# Tuning a helical minibinder against a cyanobacterial HEPN protein

The target is a HEPN domain-containing protein from Cyanobacteriota, or possibly one domain of it: MNCQQQNLMSKATESLEAAKLLRDNQYFDYSVSRAYYTMFYLAEAFLEGEAKTFSSHTAVISAFGRDFAKLGKVPREFHRFLIDAQSLRQTGDYGKFQAISAYQANQQIENATKFLTFARDYFKEF

The starting design is a 68-residue minibinder: QTLEQRRLRVIVRFRRSLDRLRRLGLPPPLPQEGETPEEAADRADDARDRPVMRMFAAYRRDVRREAQ

The site is mostly helical. Target A18, L21, L22, Y27 and Y30 offer nonpolar and aromatic surface, while target E14, R34, Y37, Y41, R89 and the stretch from S55 to T58 offer charges and hydrogen-bonding groups. The binder meets them with two helices.

All structures and outcomes here are computed predictions, judged at the interface, rather than measurements. Each variant is compared with its parent, the best design so far, and its mutations are kept only if it ranks higher.

## Charged side chains along the binder's helices

R22W/E38L/D45L/R48N ranks far lower than the starting design. It removes the binder's salt bridges to target D29, R89 and D93 and its hydrogen bond to target T58. The variant cannot be placed reliably, perhaps because it gives up so much polar pairing.

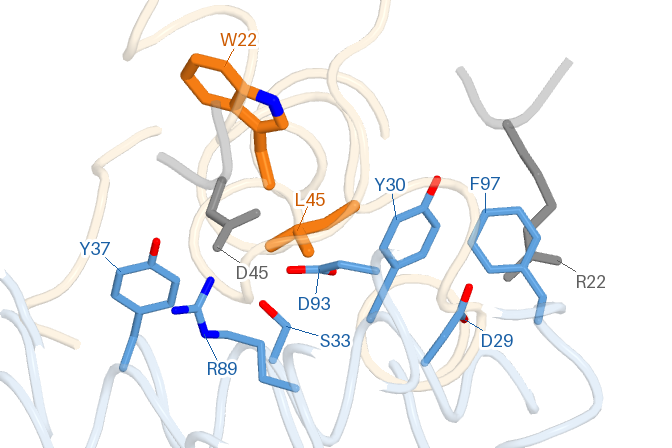
D45L and R22W, laid onto the parent's pose near target D29, R89 and D93, with old side chains gray, new ones orange and target residues blue. Throughout, dashed lines are the polar contacts of just the one model drawn; the text counts only contacts that most of the models share.

L18I/D49G/R60K ranks higher and becomes the parent. Binder I18 still lies against target L22, Y27 and Y30, and K60 preserves the salt bridge to target E14. Glycine surrenders the bridge to target R34, but binder D46 gains packing and a backbone hydrogen bond with target Y37. That closer fit may explain the gain, though no mutation is tested alone.

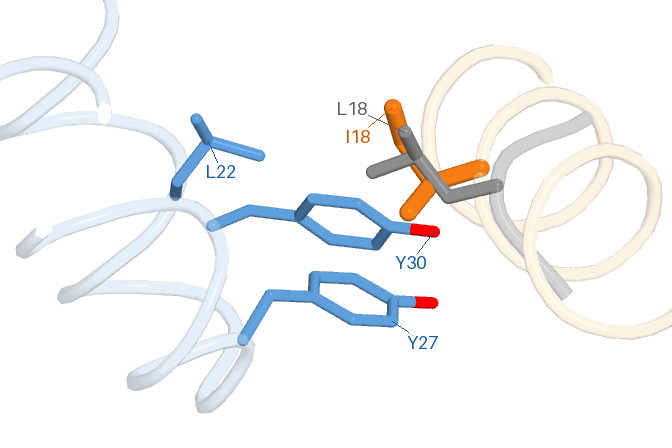
L18I beside target L22, Y27 and Y30.

D19E/D45L/G49F is predicted to impair binding severely, and no dependable pose emerges. In the parent, D19 hydrogen-bonds to target Y27, D45 pairs with target R89, and G49 only grazes target R34. Lost charge pairing and added bulk are both plausible causes.

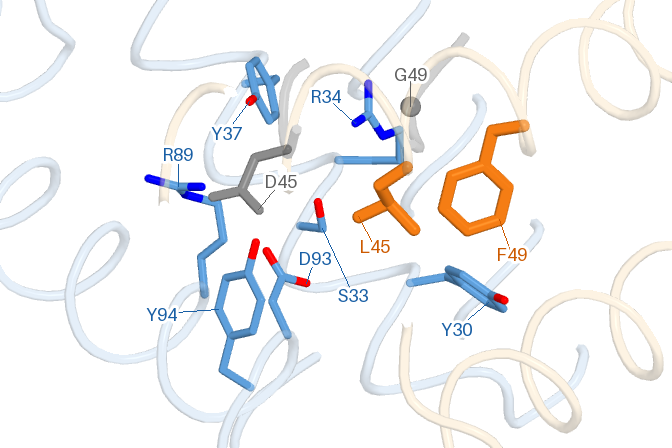
D45L and G49F, overlaid on the parent's pose near target R34, Y37 and R89.

D19Y/E39F/M53A/F56W ranks much worse, with its placement uncertain. Aromatic rings replace acids that hydrogen-bond to target Y27 and S55. The binder's side chains over target A18 also change size, methionine shrinking and phenylalanine growing, which could spoil their fit.

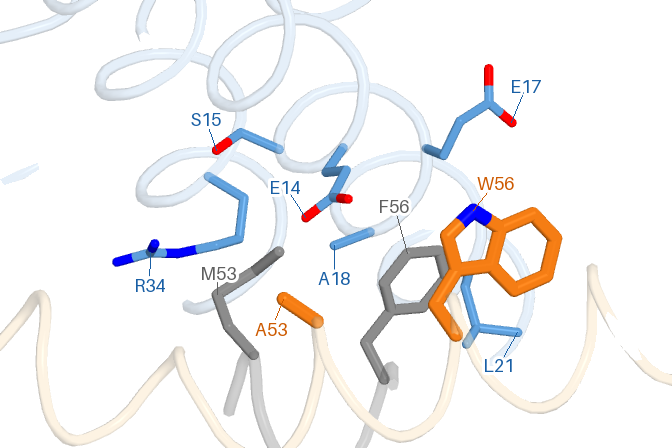
F56W and M53A near target E14, A18, L21 and R34.

F14V/R22V/D46L is expected to hurt greatly. No trustworthy complex is available to explain why, but leucine cannot reproduce D46's side-chain hydrogen bonds to target Y37 and H57. The valines offer less surface for target L21 and L22 and no charge for target D29.

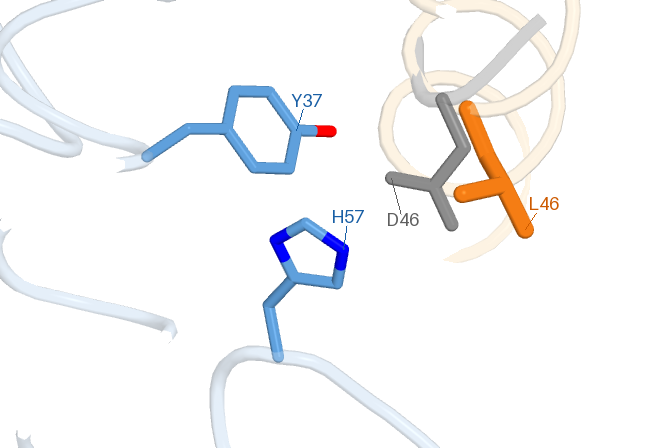
D46L beside target Y37 and H57.

## Around target Y30 and R34

R22Q/G49N/P51A/E66A is predicted to improve binding and is carried forward as the parent. Binder Q22 rests on target Y30, giving up arginine's contacts with target Y27 and D29. Where glycine offered little, N49 hydrogen-bonds to target R34 and Y41 and lies against target Y37. Binder positions 51 and 66 make no lasting contact before or after, though replacing proline may steady the helix. The mutations share the credit.

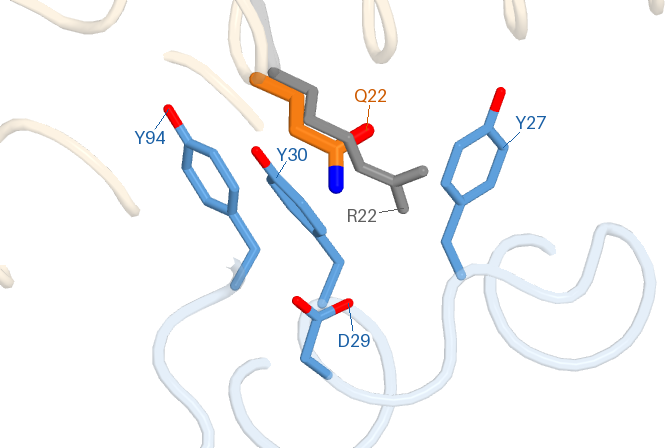
R22Q among target Y27, D29 and Y30.

L21F/D45S/M53L/F56I ranks lower. Binder F21 meets target Y30 more fully, but S45 makes a hydrogen bond to target R89 in place of a salt bridge. Binder L53 keeps target R34 while losing target E14, S15 and A18, and I56 trades target E17 for L22. Branched side chains may cover this helix less well.

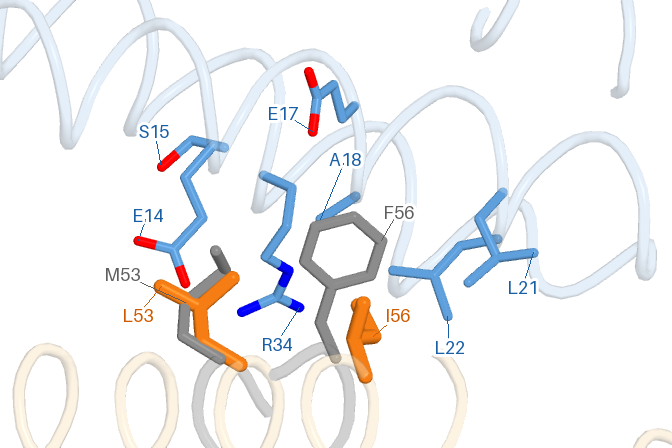
F56I and M53L against target A18, L21, L22 and R34.

## Target Y27 and the H57 region

R15M/I18P/D42N/V52T is predicted to be strongly deleterious, and the binder shifts position. Its M15 loses arginine's hydrogen bonds to target N25 and Y27, while P18 loses isoleucine's packing and may distort helix 1. Binder N42 still touches target H57 but no longer bonds to its backbone, and T52 leaves target Y30.

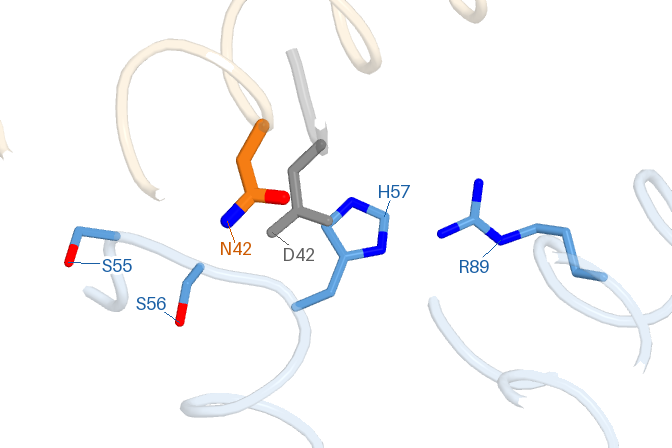
D42N near target S56 and H57.

F14L/Q22V/D46V ranks far below the parent, with no reliable docking. It alters side chains that cover target L21, L22 and Y30 and again removes binder D46. Both variants with a nonpolar residue there lack a clear pose, suggesting that the aspartate helps locate the binder, although both also change positions 14 and 22.

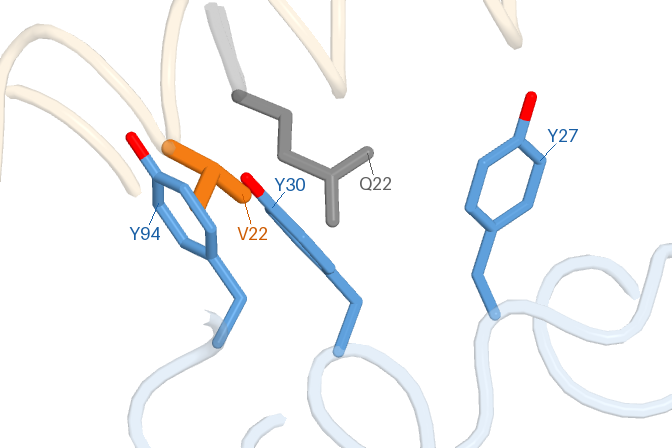
Q22V, superimposed on the parent's pose beside target Y27 and Y30.

With D42H/M53T/K60H, the ranking is much lower. Binder H42 bonds to target Q90 instead of the H57 backbone, T53 exchanges methionine's broad packing for a hydrogen bond to target R34, and H60 loses the bridge to target E14. Hydrogen bonds to target S55 and T58 also disappear.

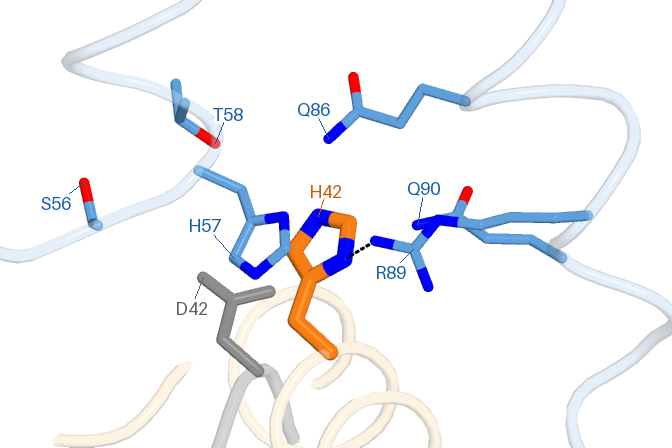
D42H near target H57, R89 and Q90.

I11V/R15G/V52Q is expected to hurt badly. Although binder V11 settles against target N25, G15 loses arginine's hydrogen bonds and only brushes target Y27. Binder Q52 hydrogen-bonds to target R34, where valine nestled against both R34 and Y30. Glycine may also loosen helix 1.

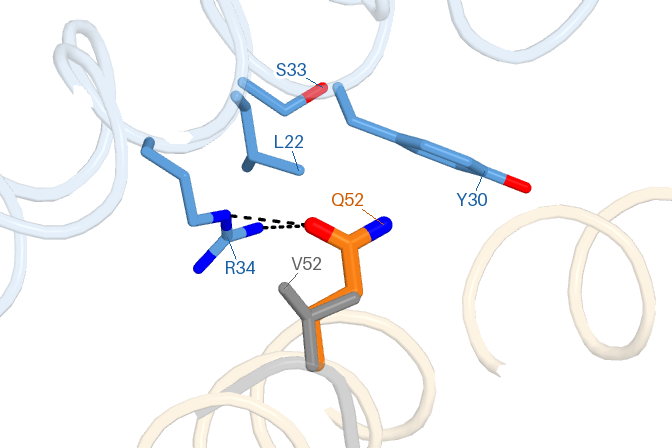
V52Q beside target Y30 and R34.

## The target surface beneath binder helix 2

I18Y/R23W/N49F ranks far worse. Binder F49 spreads across target S15, R34, Y37 and Y41 but cannot make asparagine's hydrogen bonds, so extra packing may be a poor exchange here. Binder Y18 retains only target Y30, and position 23 stays out of the interface.

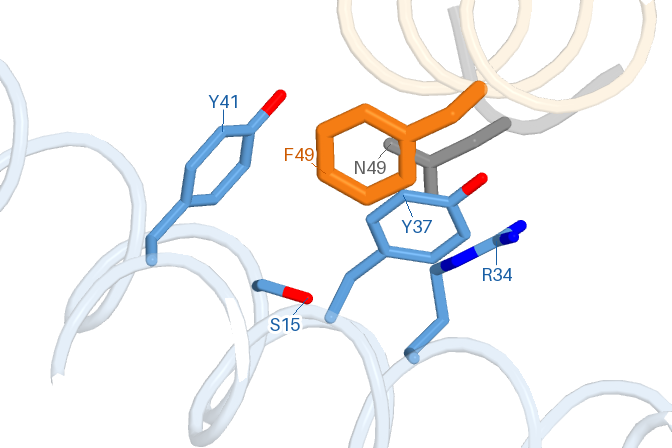
N49F among target S15, R34, Y37 and Y41.

R15K/D45Y/F56L is predicted to impair binding sharply. Binder K15 preserves most of arginine's contacts, except the hydrogen bond to target N25. Binder Y45 leans on target R89 and D93 without the former salt bridge, and L56 reaches target A18 but no longer E17 or L21.

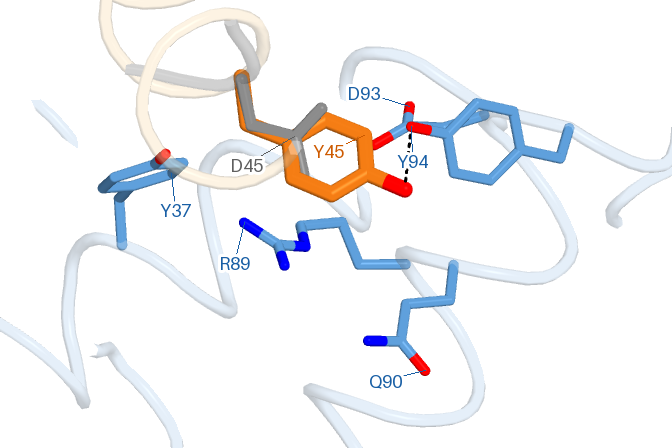
D45Y near target Y37, R89 and D93.

G25N/F56I/Y59P ranks much lower. The binder's loop position 25 remains unengaged, while I56 and P59 both lose target L21. Proline may disrupt helix 2, which would fit the loss of neighbouring K60's salt bridge to target E14.

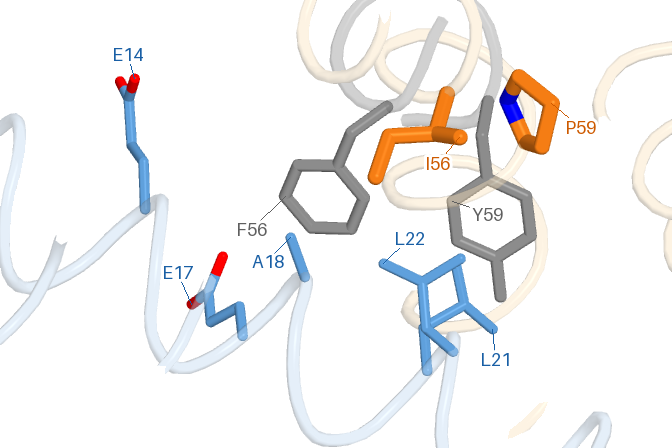
F56I and Y59P facing target E14, A18 and L21.

R15L/Q22E/N49S/F56L is predicted to be highly deleterious. Binder L15 leaves target N25 and Y27 for Y30, and E22 makes no persistent contact. The shorter S49 keeps target R34 and Y37 but misses Y41, while L56 merely skims target A18 and L21.

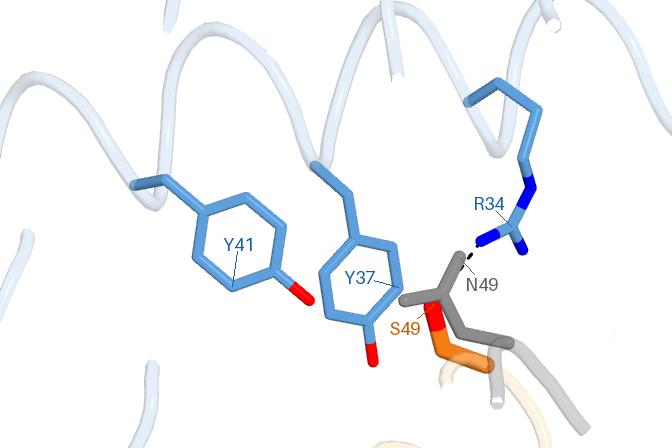
N49S beside target R34, Y37 and Y41.

## Polar contacts at target Y27, Y41 and H57

For R15L/D19K/D42W/F56H, the ranking is far worse. The binder's L15 and K19 lose the hydrogen bonds to target N25 and Y27. Its W42 covers target F40, S56 and H57 but forfeits aspartate's bond to the H57 backbone, and binder H56 loses target L21.

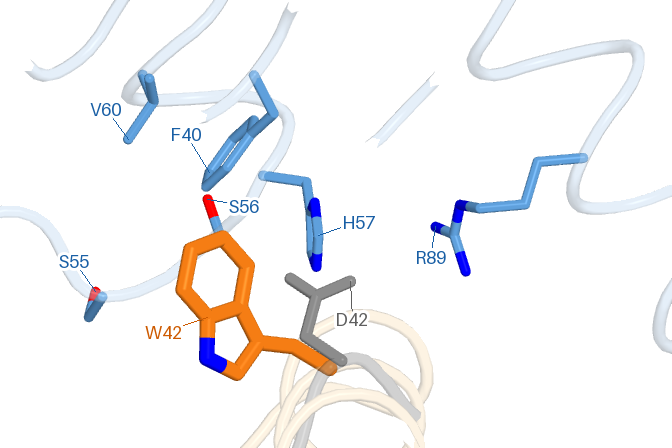
D42W near target F40, S56 and H57.

D19F/Q22D/R23A/N49V is expected to hurt considerably. Binder D22 gains a hydrogen bond to target Y30, but F19 loses target Y27, and V49 touches target R34 and Y37 without asparagine's hydrogen bonds. Binder A23, like the arginine it replaces, has no regular partner.

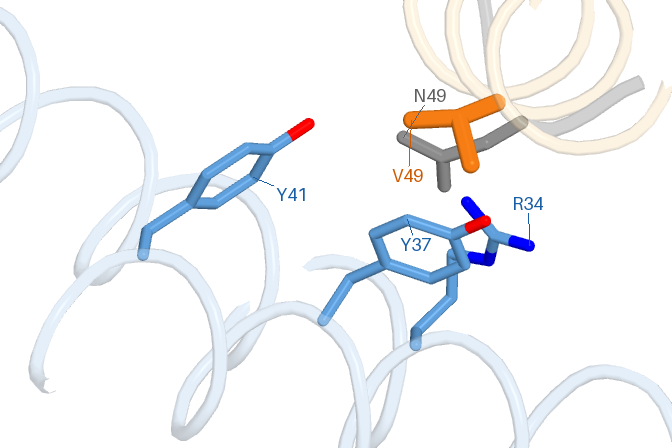
N49V among target R34, Y37 and Y41.

I18W/D45E/N49D ranks far lower. Binder D49 pairs with target R34 and keeps Y37 and Y41, so its contacts do not explain the drop. Binder E45 retains the bridge to target R89 but approaches the like-charged target D93. Binder W18 loses target Y27, and R15 and D19 also shed contacts with it, suggesting that the large ring disturbs this patch.

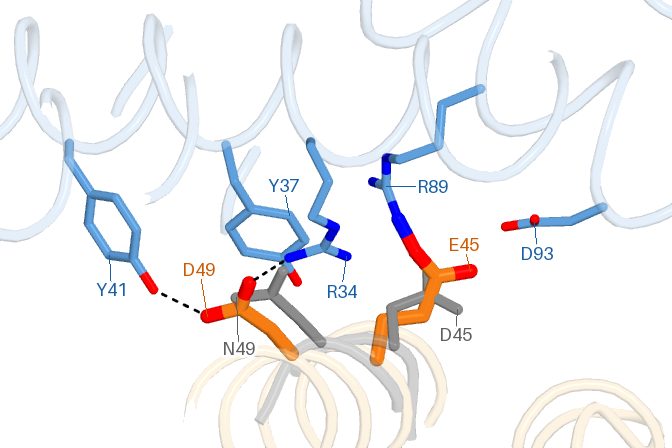
N49D and D45E near target R34, Y41, R89 and D93.

## The whole interface

The best design carries L18I/R22Q/D49N/P51A/R60K/E66A and ranks far higher than the start: QTLEQRRLRVIVRFRRSIDRLQRLGLPPPLPQEGETPEEAADRADDARNRAVMRMFAAYKRDVRRAAQ

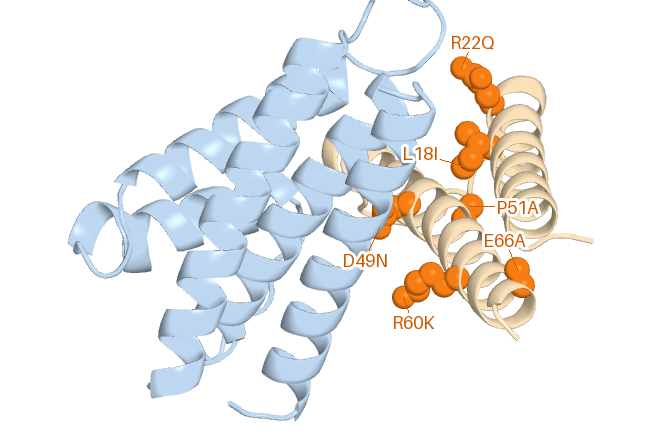
The final complex, with the target pale blue, the binder pale orange and side chains that differ from the start as orange spheres.

Because the mutations come in groups, preferences at single positions are inferences. On binder helix 1, the predictions favor F14 over target L21 and L22, a medium-sized aliphatic residue at 18, and R15 and D19 hydrogen-bonding around target Y27. Binder Q22 fits against target Y30.

Along helix 2, they favor polar side chains first: binder E38 and E39 for target T58 and S55, and short acids at 42, 45 and 46 for target H57, R89 and Y37. At binder position 49, the favored design uses a neutral amide to link target R34 and Y41. Packing then takes over, with binder V52, M53, F56 and Y59 covering target Y30, R34, A18 and L21, followed by a positive charge at 60 for target E14.

The predictions argue against replacing the binder's hydrogen-bonding residues with hydrophobic bulk, shrinking its M53 or F56, placing a large ring at position 18, or introducing proline into either helix.